The target is IP06473p, from Diptera.

Target sequence: MIIQNRSPLIGHILRRCHRQAVESNAIKANLTAYFGKWPETEQKEFRQHMRIITDFISEPEEQQLHEEIEPYMSRLRYEFDHWDDAIHGFRETERKKWFPKNREILERVRQVAFDGAVMPYVHILDLAPDGVIKPHVDSTRYCGNTISGISLLSDSVMRLVRTDEQRYQQQSSGTATDPNSQGSEPDAAYRHQPEASLKNNFYADILLPRRSLYIMSHTARYKFTHEILAKEHSQFQGALVPRTRRISIICRNEP

Starting minibinder sequence: DDDDDDDDDMKEILRTFILSEMRKKFKPRFPDPGSRSDAYYILKQILYRMTLEELRDLWAFLRQ

Backbone model:
């Protein structure tokens, strides 16, 4: 028998229980869904280099970060007609100076995610509810092998798609023993296949819970594009992942 | 020390505005995503080395 309870309290309790079950399963369960025919060795390597740490920050710590950021972000307009096709419906800034308690959070990111020098300017990206981050790869020449981000305000789904476009690929990882390949023709590999993002490729969806840290490095950073699914497409293994305004606190290492 | 903090805050604001305006010009000049990403990082390194006066002058030029 289906119990239809119209009490607001029962509805609140059921929503709270569902949220707690999802969060508990995320800690125990894999936050990654794999699609397509992954080579076993590459999937193992990807798991080592695409890490998600749930509840990396607490609710008070999220509020601390948001309170420091919001006065600066709220003065910016969202860019909806940005000429860069990769991102629209966003606003962004970079900060070097932080309040002491928030510097402690950023130091935890450095300790867990990075071995080398971290760029001193931390990137803050504010994505409107209807904003889009399309598939892309950060600069392979001017950004290091590791990107890490704290998710504020919203859950989201990151999609990583194996790319055939060689202009995104790290020259040293695939041909690392050839000293002549560094920087000599970074453009040569991608002049033939600009639209092959999802064709014949395997991909992964990563659930990014609110207040989690992702760490995307090496294989995941170089051989895959990454995107944040638009709110219309935001789901994980068939379950809706409502995406609202999302702030990312992004740290990158030096090349 | 207080003068340094005010300058740093204004530099952050100006760099944000300058980056936003300059990135609008990237697609016609750098048609592929890799070169646009490289240009973005190069531009940031240039802006980080600029003084407040230089950033103000650049912003005024972009607003013409």
């Amino acid at each position: 028998m289906i119990i239809q309870n119209r009490s607001p309290l029962i509805g609140h309790i059921l929503r709270r229980c569902h949220r707690q079950a999802v969060e508990s399963n995320a800690i125990k369960a894999n936050l990654t869904a794999y699609f397509g025919k992954w080579p076993e060795t590459e999937q193992k390597e990807f798991r080592q280099h695409m890490r998600i740490i749930t509840d990396f920050i607490s609710e008070p710590e999220e509020q601390q970060l948001h309170e420091e950021i919001e006065p600066y972000m709220s003065r910016l307009r969202y860019e909806f007609d940005h000429w860069d096709d990769a991102i629209h419906g966003f606003r962004e800034t970079e900060r070097k100076k932080w309040f002491p308690k928030n510097r402690e959070i950023l130091e935890r990111v450095r300790q867990v995610a990075f071995d080398g020098a971290v760029m001193p300017y931390v990137h803050i990206l504010d994505l409107a509810p209807d904003g889009v981050i399309k598939p892309h790869v950060d600069s392979t020449r001017y950004c290091g092998n590791t990107i890490s981000g704290i998710s504020l305000l919203s859950d989201s789904v990151m999609r990583l798609v194996r790319t055939d476009e060689q202009r995104y690929q790290q020259q040293s990882s695939g041909t690392a023993t050839d000293p002549n390949s560094q920087g000599s023709e970074p453009d040569a590999a991608y002049r033939h296949q600009p639209e092959a993002s999802l064709k014949n490729n395997f991909y992964a969806d990563i659930l990014l819970p609110r207040r989690s840290l992702y760490i995307m490095s090496h294989t995941a950073r170089y051989k895959f594009t990454h995107e944040i699914l638009a709110k219309e497409h935001s789901q994980f293994q068939g379950a809706l992942v409502p995406r609202t305004r999302r702030i990312s606190i992004i740290c990158r290492n030096e090349p | 020390d207080d003068d340094d903090d005010d300058d740093d805050d204004m530099k952050e604001i100006l760099r944000t505005f300058i980056l936003s305006e300059m990135r609008k010009k990237f697609k016609p000049r750098f048609p592929d995503p890799g070169s646009r990403s490289d240009a973005y990082y190069i531009l940031k390194q240039i802006l980080y080395r600029m003084t407040l006066e230089e950033l103000r002058d650049l912003w005024a030029f972009l607003r013409q």

All structures and binding effects described here are model predictions, and experiments might show otherwise.

## Step 1: Positions 36 and 40

Given arginine 36 to glycine and tyrosine 40 to arginine, the binder is expected to surpass the starting design, the first baseline, in binding. Both sit in its second helix. Position 36 makes no steady contact either way, but where Tyr40 only grazes the target, Arg40 forms salt bridges with target Glu92 and Glu94. This charge pairing plausibly helps, although the pose also shifts. Both substitutions are carried forward.

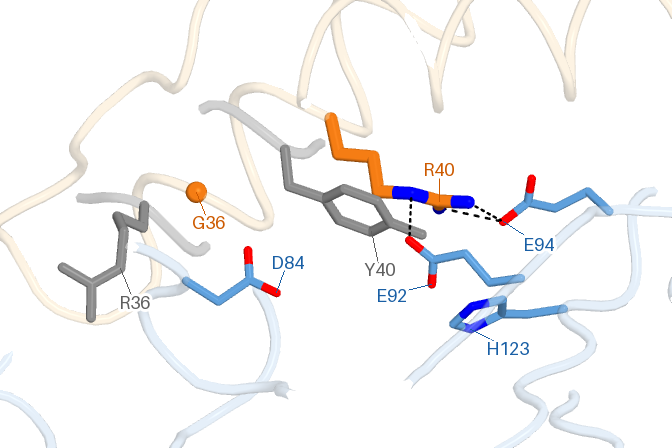
Tyrosine 40 to arginine and arginine 36 to glycine near target Glu92 and Glu94, with old side chains gray, new ones orange and target residues blue. In every panel, a dashed line is a polar contact in that particular model; the discussion ignores those that don't recur across predictions.

## Step 2: Positions 31, 34, 40 and 48

Proline 31 to histidine, glycine 34 to methionine, arginine 40 to lysine and tyrosine 48 to leucine together probably give looser binding than the baseline. Neither new loop residue, His31 or Met34, engages the target, while Leu48 still meets target Tyr121. Lys40 bridges to target Glu92 and touches Trp83 but loses Glu94. The pose moves, no single cause can be isolated, and the baseline stands.

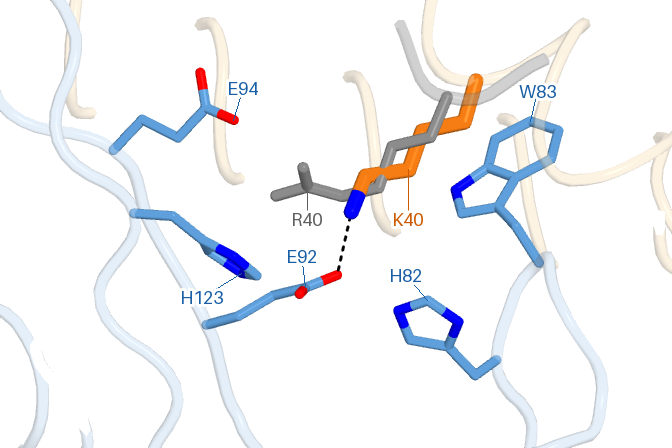
Arginine 40 to lysine, with target Trp83, Glu92 and Glu94.

## Step 3: Positions 37 and 48

With serine 37 to glutamine and tyrosine 48 to arginine, the model suggests stronger binding than the baseline. Ser37 scarcely reaches target Ser139, whereas the longer Gln37 lies against Asp84 and Asp138 and hydrogen-bonds to the backbone of Val137 and Ser139. Arg48 keeps the contact with target Tyr121 and adds a salt bridge to Glu94. Either could contribute, and both are retained.

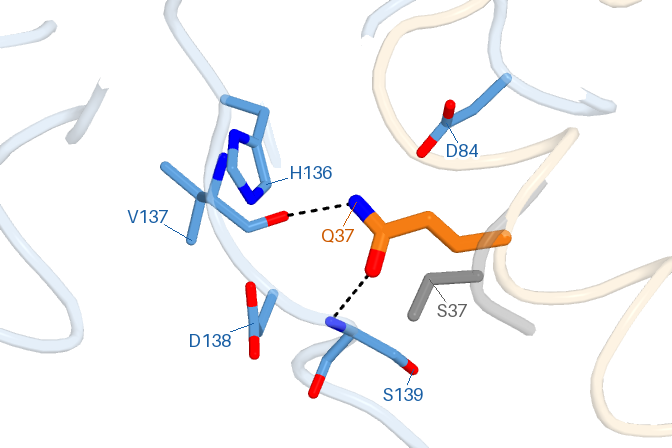
Serine 37 to glutamine, with target Asp84, Val137, Asp138 and Ser139.

## Step 4: Position 17

Phenylalanine 17 to tyrosine, in the first helix, leaves predicted binding about the same. Both rings rest against target Leu76. The added hydroxyl bonds to the backbone of target Arg75, perhaps only repaying the cost of shedding water. Phe17 stays.

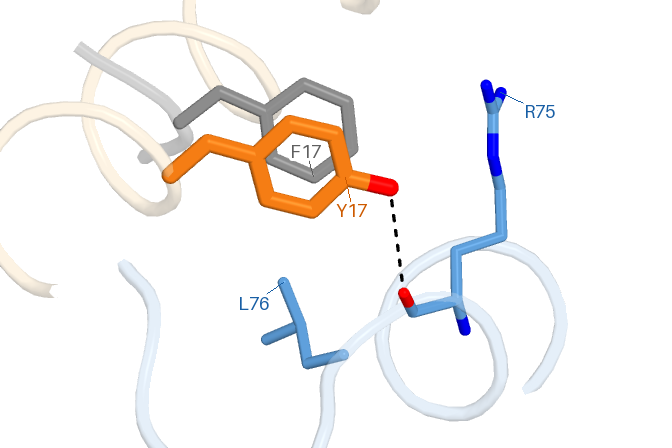
Phenylalanine 17 to tyrosine, with target Arg75 and Leu76.

## Step 5: Positions 12, 36, 44 and 48

The variant combining glutamate 12 to arginine, glycine 36 to asparagine, lysine 44 to histidine and arginine 48 to tyrosine is modelled as a much poorer binder. It cannot be placed reliably, so its contacts are unknown. In the baseline, Glu12 hydrogen-bonds to target Thr93, and Lys44 and Arg48 both pair with target Glu94. Removing both positive partners may contribute. The set is discarded.

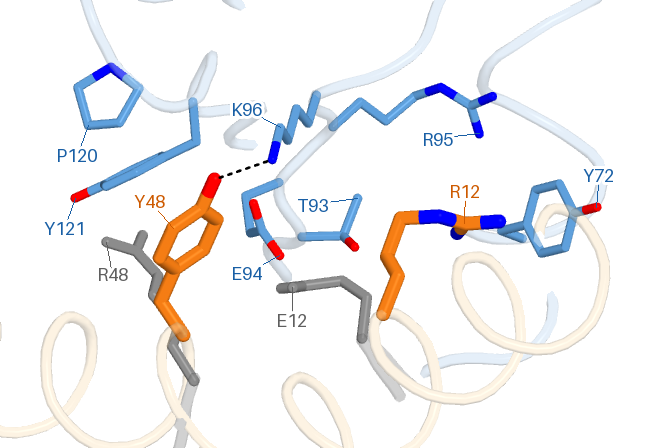
Glutamate 12 to arginine and arginine 48 to tyrosine, with target Thr93, Glu94, Arg95 and Tyr121.

## Step 6: Position 41

For tyrosine 41 to proline, predicted affinity falls far below the baseline, and no dependable pose emerges. Tyr41 lies against target Tyr142. Proline removes that ring and, lacking a backbone amide hydrogen, probably disrupts the second helix. Tyrosine is kept.

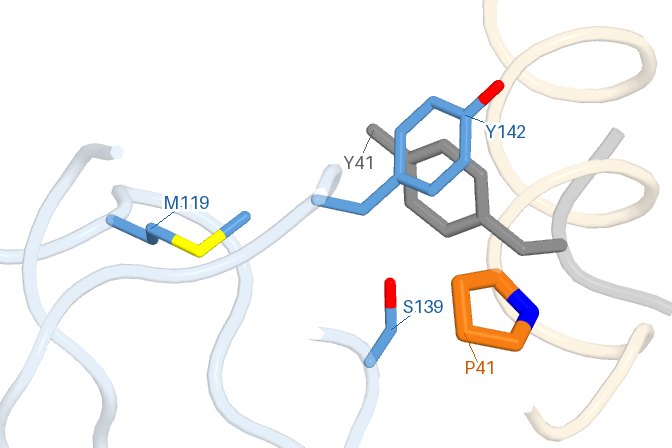
Tyrosine 41 to proline, with target Ser139 and Tyr142.

## Step 7: Positions 23 and 33

Given arginine 23 to glycine and proline 33 to tyrosine, binding is expected to fall short of the baseline. Arg23 pairs with target Glu79 and runs along Asp81, His82 and Trp83, while glycine only brushes Trp83. In the loop, Pro33's contact with target Tyr168 gives way to a faint one with Arg141. The pose shifts. Losing arginine's reach and charge is a plausible cause, and neither substitution is kept.

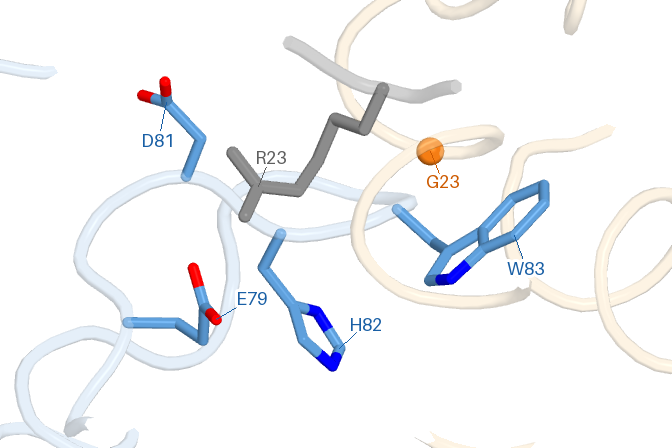
Arginine 23 to glycine, with target Glu79, Asp81, His82 and Trp83.

## Step 8: Position 42

Isoleucine 42 to phenylalanine probably tightens binding. Local contacts do not explain this, since the ring touches target Tyr142 less than isoleucine does. Elsewhere, binder Glu12 trades its hydrogen bonds to target Thr93 and Glu94 for a salt bridge with Arg95, and binder Arg15 pairs with Glu94, so the effect may be indirect. Phe42 joins the baseline.

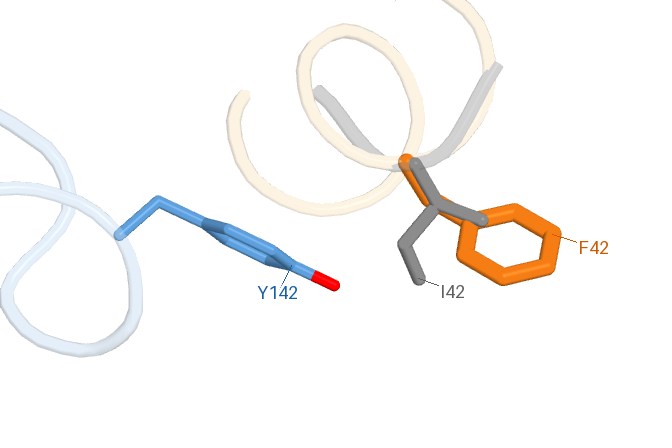
Isoleucine 42 to phenylalanine, with target Tyr142.

## Step 9: Position 12

The glutamate 12 to glutamine variant appears, by computation, to bind more strongly than the baseline. It gives up the salt bridge to target Arg95 but hydrogen-bonds to Thr93 and Arg95 and fits against Tyr72 and Glu94. A neutral amide may suit a site flanked by both charges better than an acid does. Gln12 is carried forward.

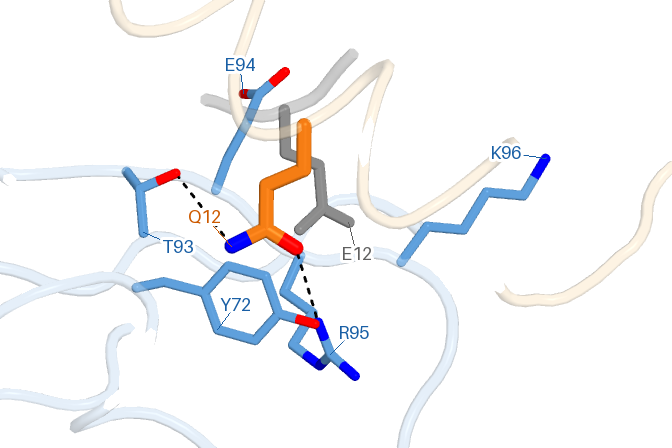
Glutamate 12 to glutamine, with target Tyr72, Thr93, Glu94 and Arg95.

## Step 10: Positions 23 and 37

Together, arginine 23 to tyrosine and glutamine 37 to leucine greatly weaken the predicted interaction. Tyr23 still covers target Asp81, His82 and Trp83 but loses the salt bridge to Glu79. Leu37 touches only target Asp84 and cannot make glutamine's hydrogen bonds. The pose shifts as well. Bulk seems a poor replacement for these polar contacts, and the baseline is unchanged.

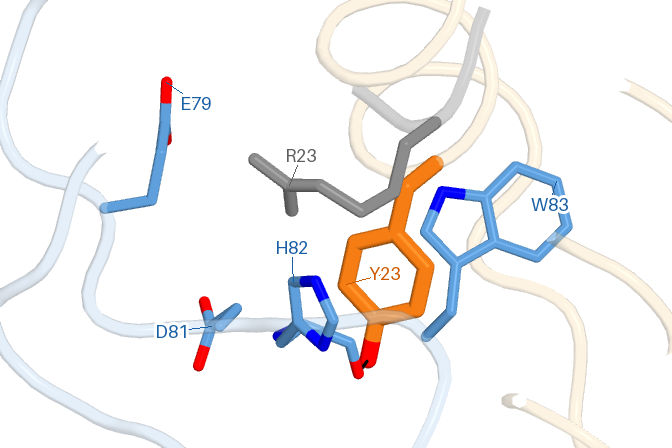
Arginine 23 to tyrosine, with target Glu79, Asp81, His82 and Trp83.

## Step 11: Position 16

Threonine 16 to alanine yields a binder modelled as equivalent to the baseline. Alanine still nestles against target Leu76 and Thr93, so threonine's hydrogen bond to Thr93 appears dispensable. The baseline keeps Thr16.

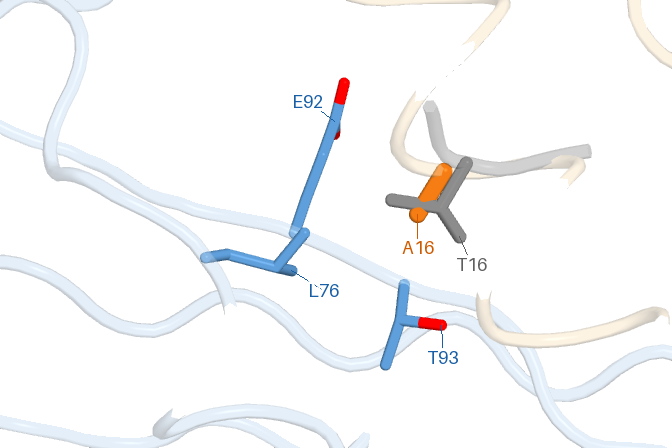
Threonine 16 to alanine, with target Leu76 and Thr93.

## Step 12: Position 41

With tyrosine 41 to histidine, predicted affinity is retained. The smaller ring loses target Ser139 and Cys143 but keeps Tyr142, suggesting that a ring there suffices if the helix is intact. Tyr41 remains.

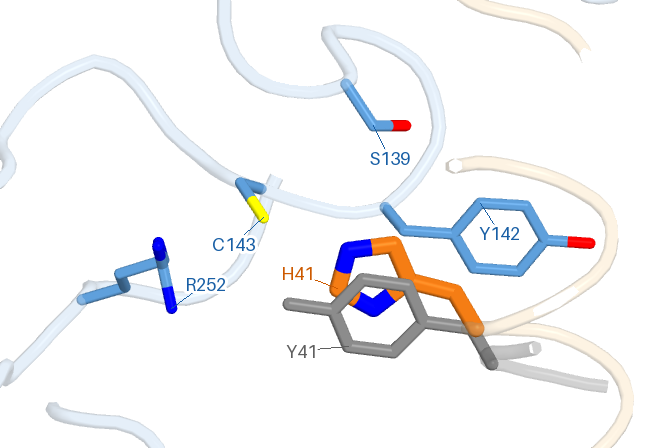
Tyrosine 41 to histidine, with target Ser139, Tyr142 and Cys143.

## Step 13: Positions 16, 24, 40 and 45

Given threonine 16 to alanine, lysine 24 to arginine, arginine 40 to isoleucine and glutamine 45 to glutamate, the variant is expected to outperform the baseline. Ile40 keeps contact with target Trp83 but surrenders the salt bridge to Glu92, which binder Arg23 takes up. Unlike lysine, Arg24 settles against target Arg77, despite their like charges. Position 45 meets target Tyr142 as before. Ala16 was neutral alone, so the gain probably involves the other three. All four are adopted.

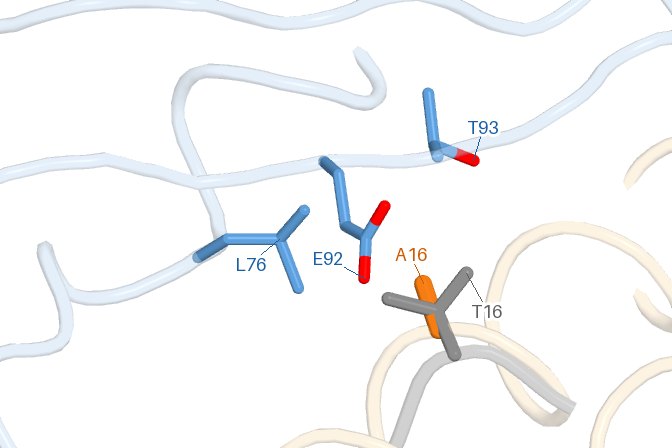
Threonine 16 to alanine, with target Leu76, Glu92 and Thr93.

## Step 14: Positions 33 and 48

Proline 33 to tyrosine with arginine 48 to tyrosine probably loosens binding. Tyr33 gains a contact with target Arg141. Tyr48 stays against target Tyr121 but offers Glu94 a hydrogen bond in place of a salt bridge. Although binder Lys44 now pairs with Glu94, Arg23 loses target Glu79 and Phe30 loses Trp83. Either substitution could be responsible, and both are dropped.

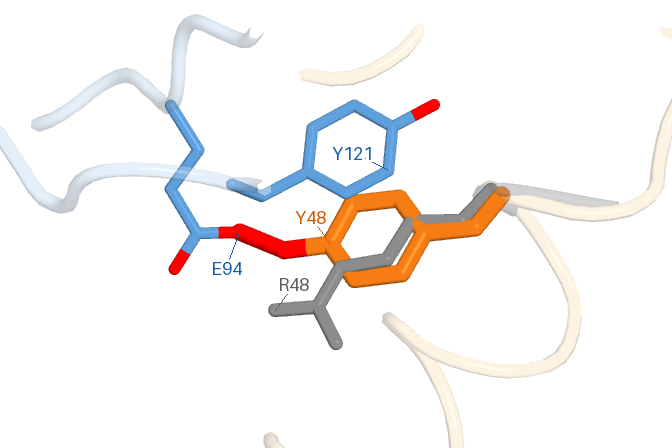
Arginine 48 to tyrosine, with target Glu94 and Tyr121.

## Step 15: Position 16

The alanine 16 to glutamate variant seems, in the model, to bind less strongly. Glu16 keeps both contacts and hydrogen-bonds to target Thr93, but binder Gln12 loses Thr93 and Tyr72, and binder Asp9 loses its salt bridge to target Arg95. The longer, charged side chain may disturb its neighbours. Ala16 stays.

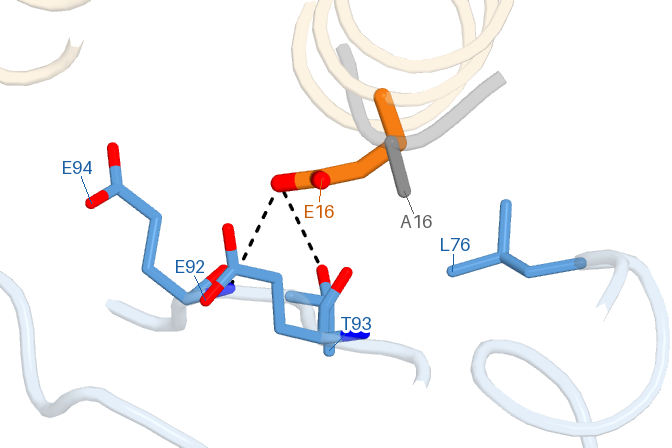
Alanine 16 to glutamate, with target Leu76, Glu92, Thr93 and Glu94.

## Step 16: Positions 16 and 28

Alanine 16 to leucine with proline 28 to glutamate sharply weakens the predicted interaction. Leu16 still meets target Leu76 and Thr93, but the pose shifts, and binder Asp9 and Gln12 lose their bonds to target Arg95. In the loop, Glu28 abandons proline's contact with target Trp83. Crowding at 16 and this lost contact could both matter. Neither substitution is kept.

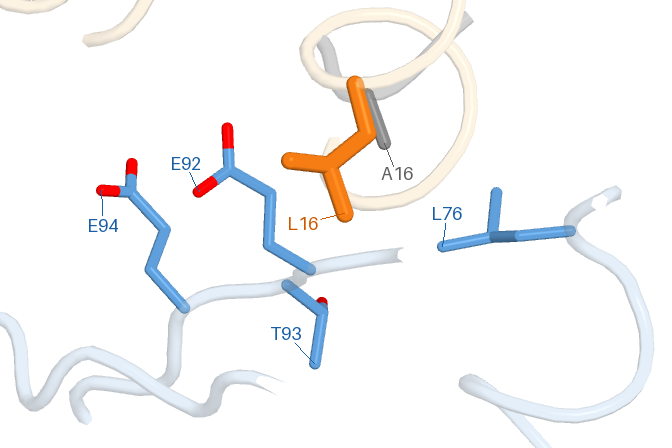
Alanine 16 to leucine, with the old binder laid onto the new pose, near target Leu76 and Thr93.

## What the predictions favor

The best design comes from step 13 and is predicted to bind far better than the start, with a confidently modelled interface.

Final sequence: DDDDDDDDDMKQILRAFILSEMRRKFKPRFPDPGSGQDAIYFLKEILRRMTLEELRDLWAFLRQ

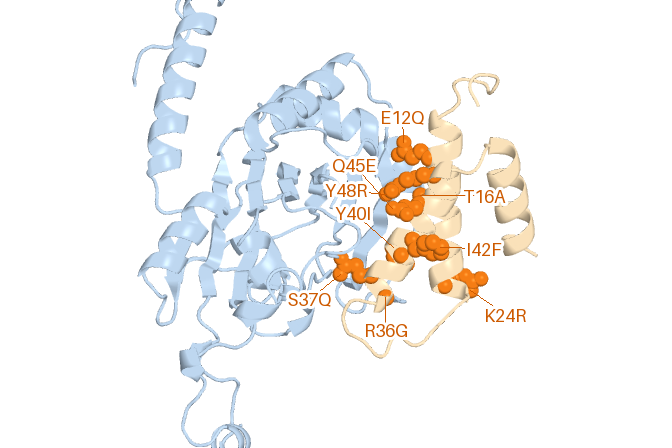
The final complex, with the target pale blue, the binder pale orange and side chains that differ from the start as orange spheres.

On the binder's first helix, the predictions favor a neutral amide at 12 beside target Thr93 and Arg95, a small residue at 16 and a ring at 17 against Leu76, and arginine at 23 for Glu79 and Glu92. Binder Pro28, Phe30 and Ile40 give target Trp83 nonpolar partners.

On the second helix, they favor glutamine at 37 for the backbone of target Val137 and Ser139, a ring at 41 against Tyr142, phenylalanine at 42 for unclear reasons, and positive charges at 44 and 48 for Glu92 and Glu94.

They disfavor proline at 41 and glutamate at 16. Less certainly, because the substitutions came in groups, they argue against bulk at 16, tyrosine at 33, and removing Pro28, the charges at 23, 44 and 48, or the amide at 37.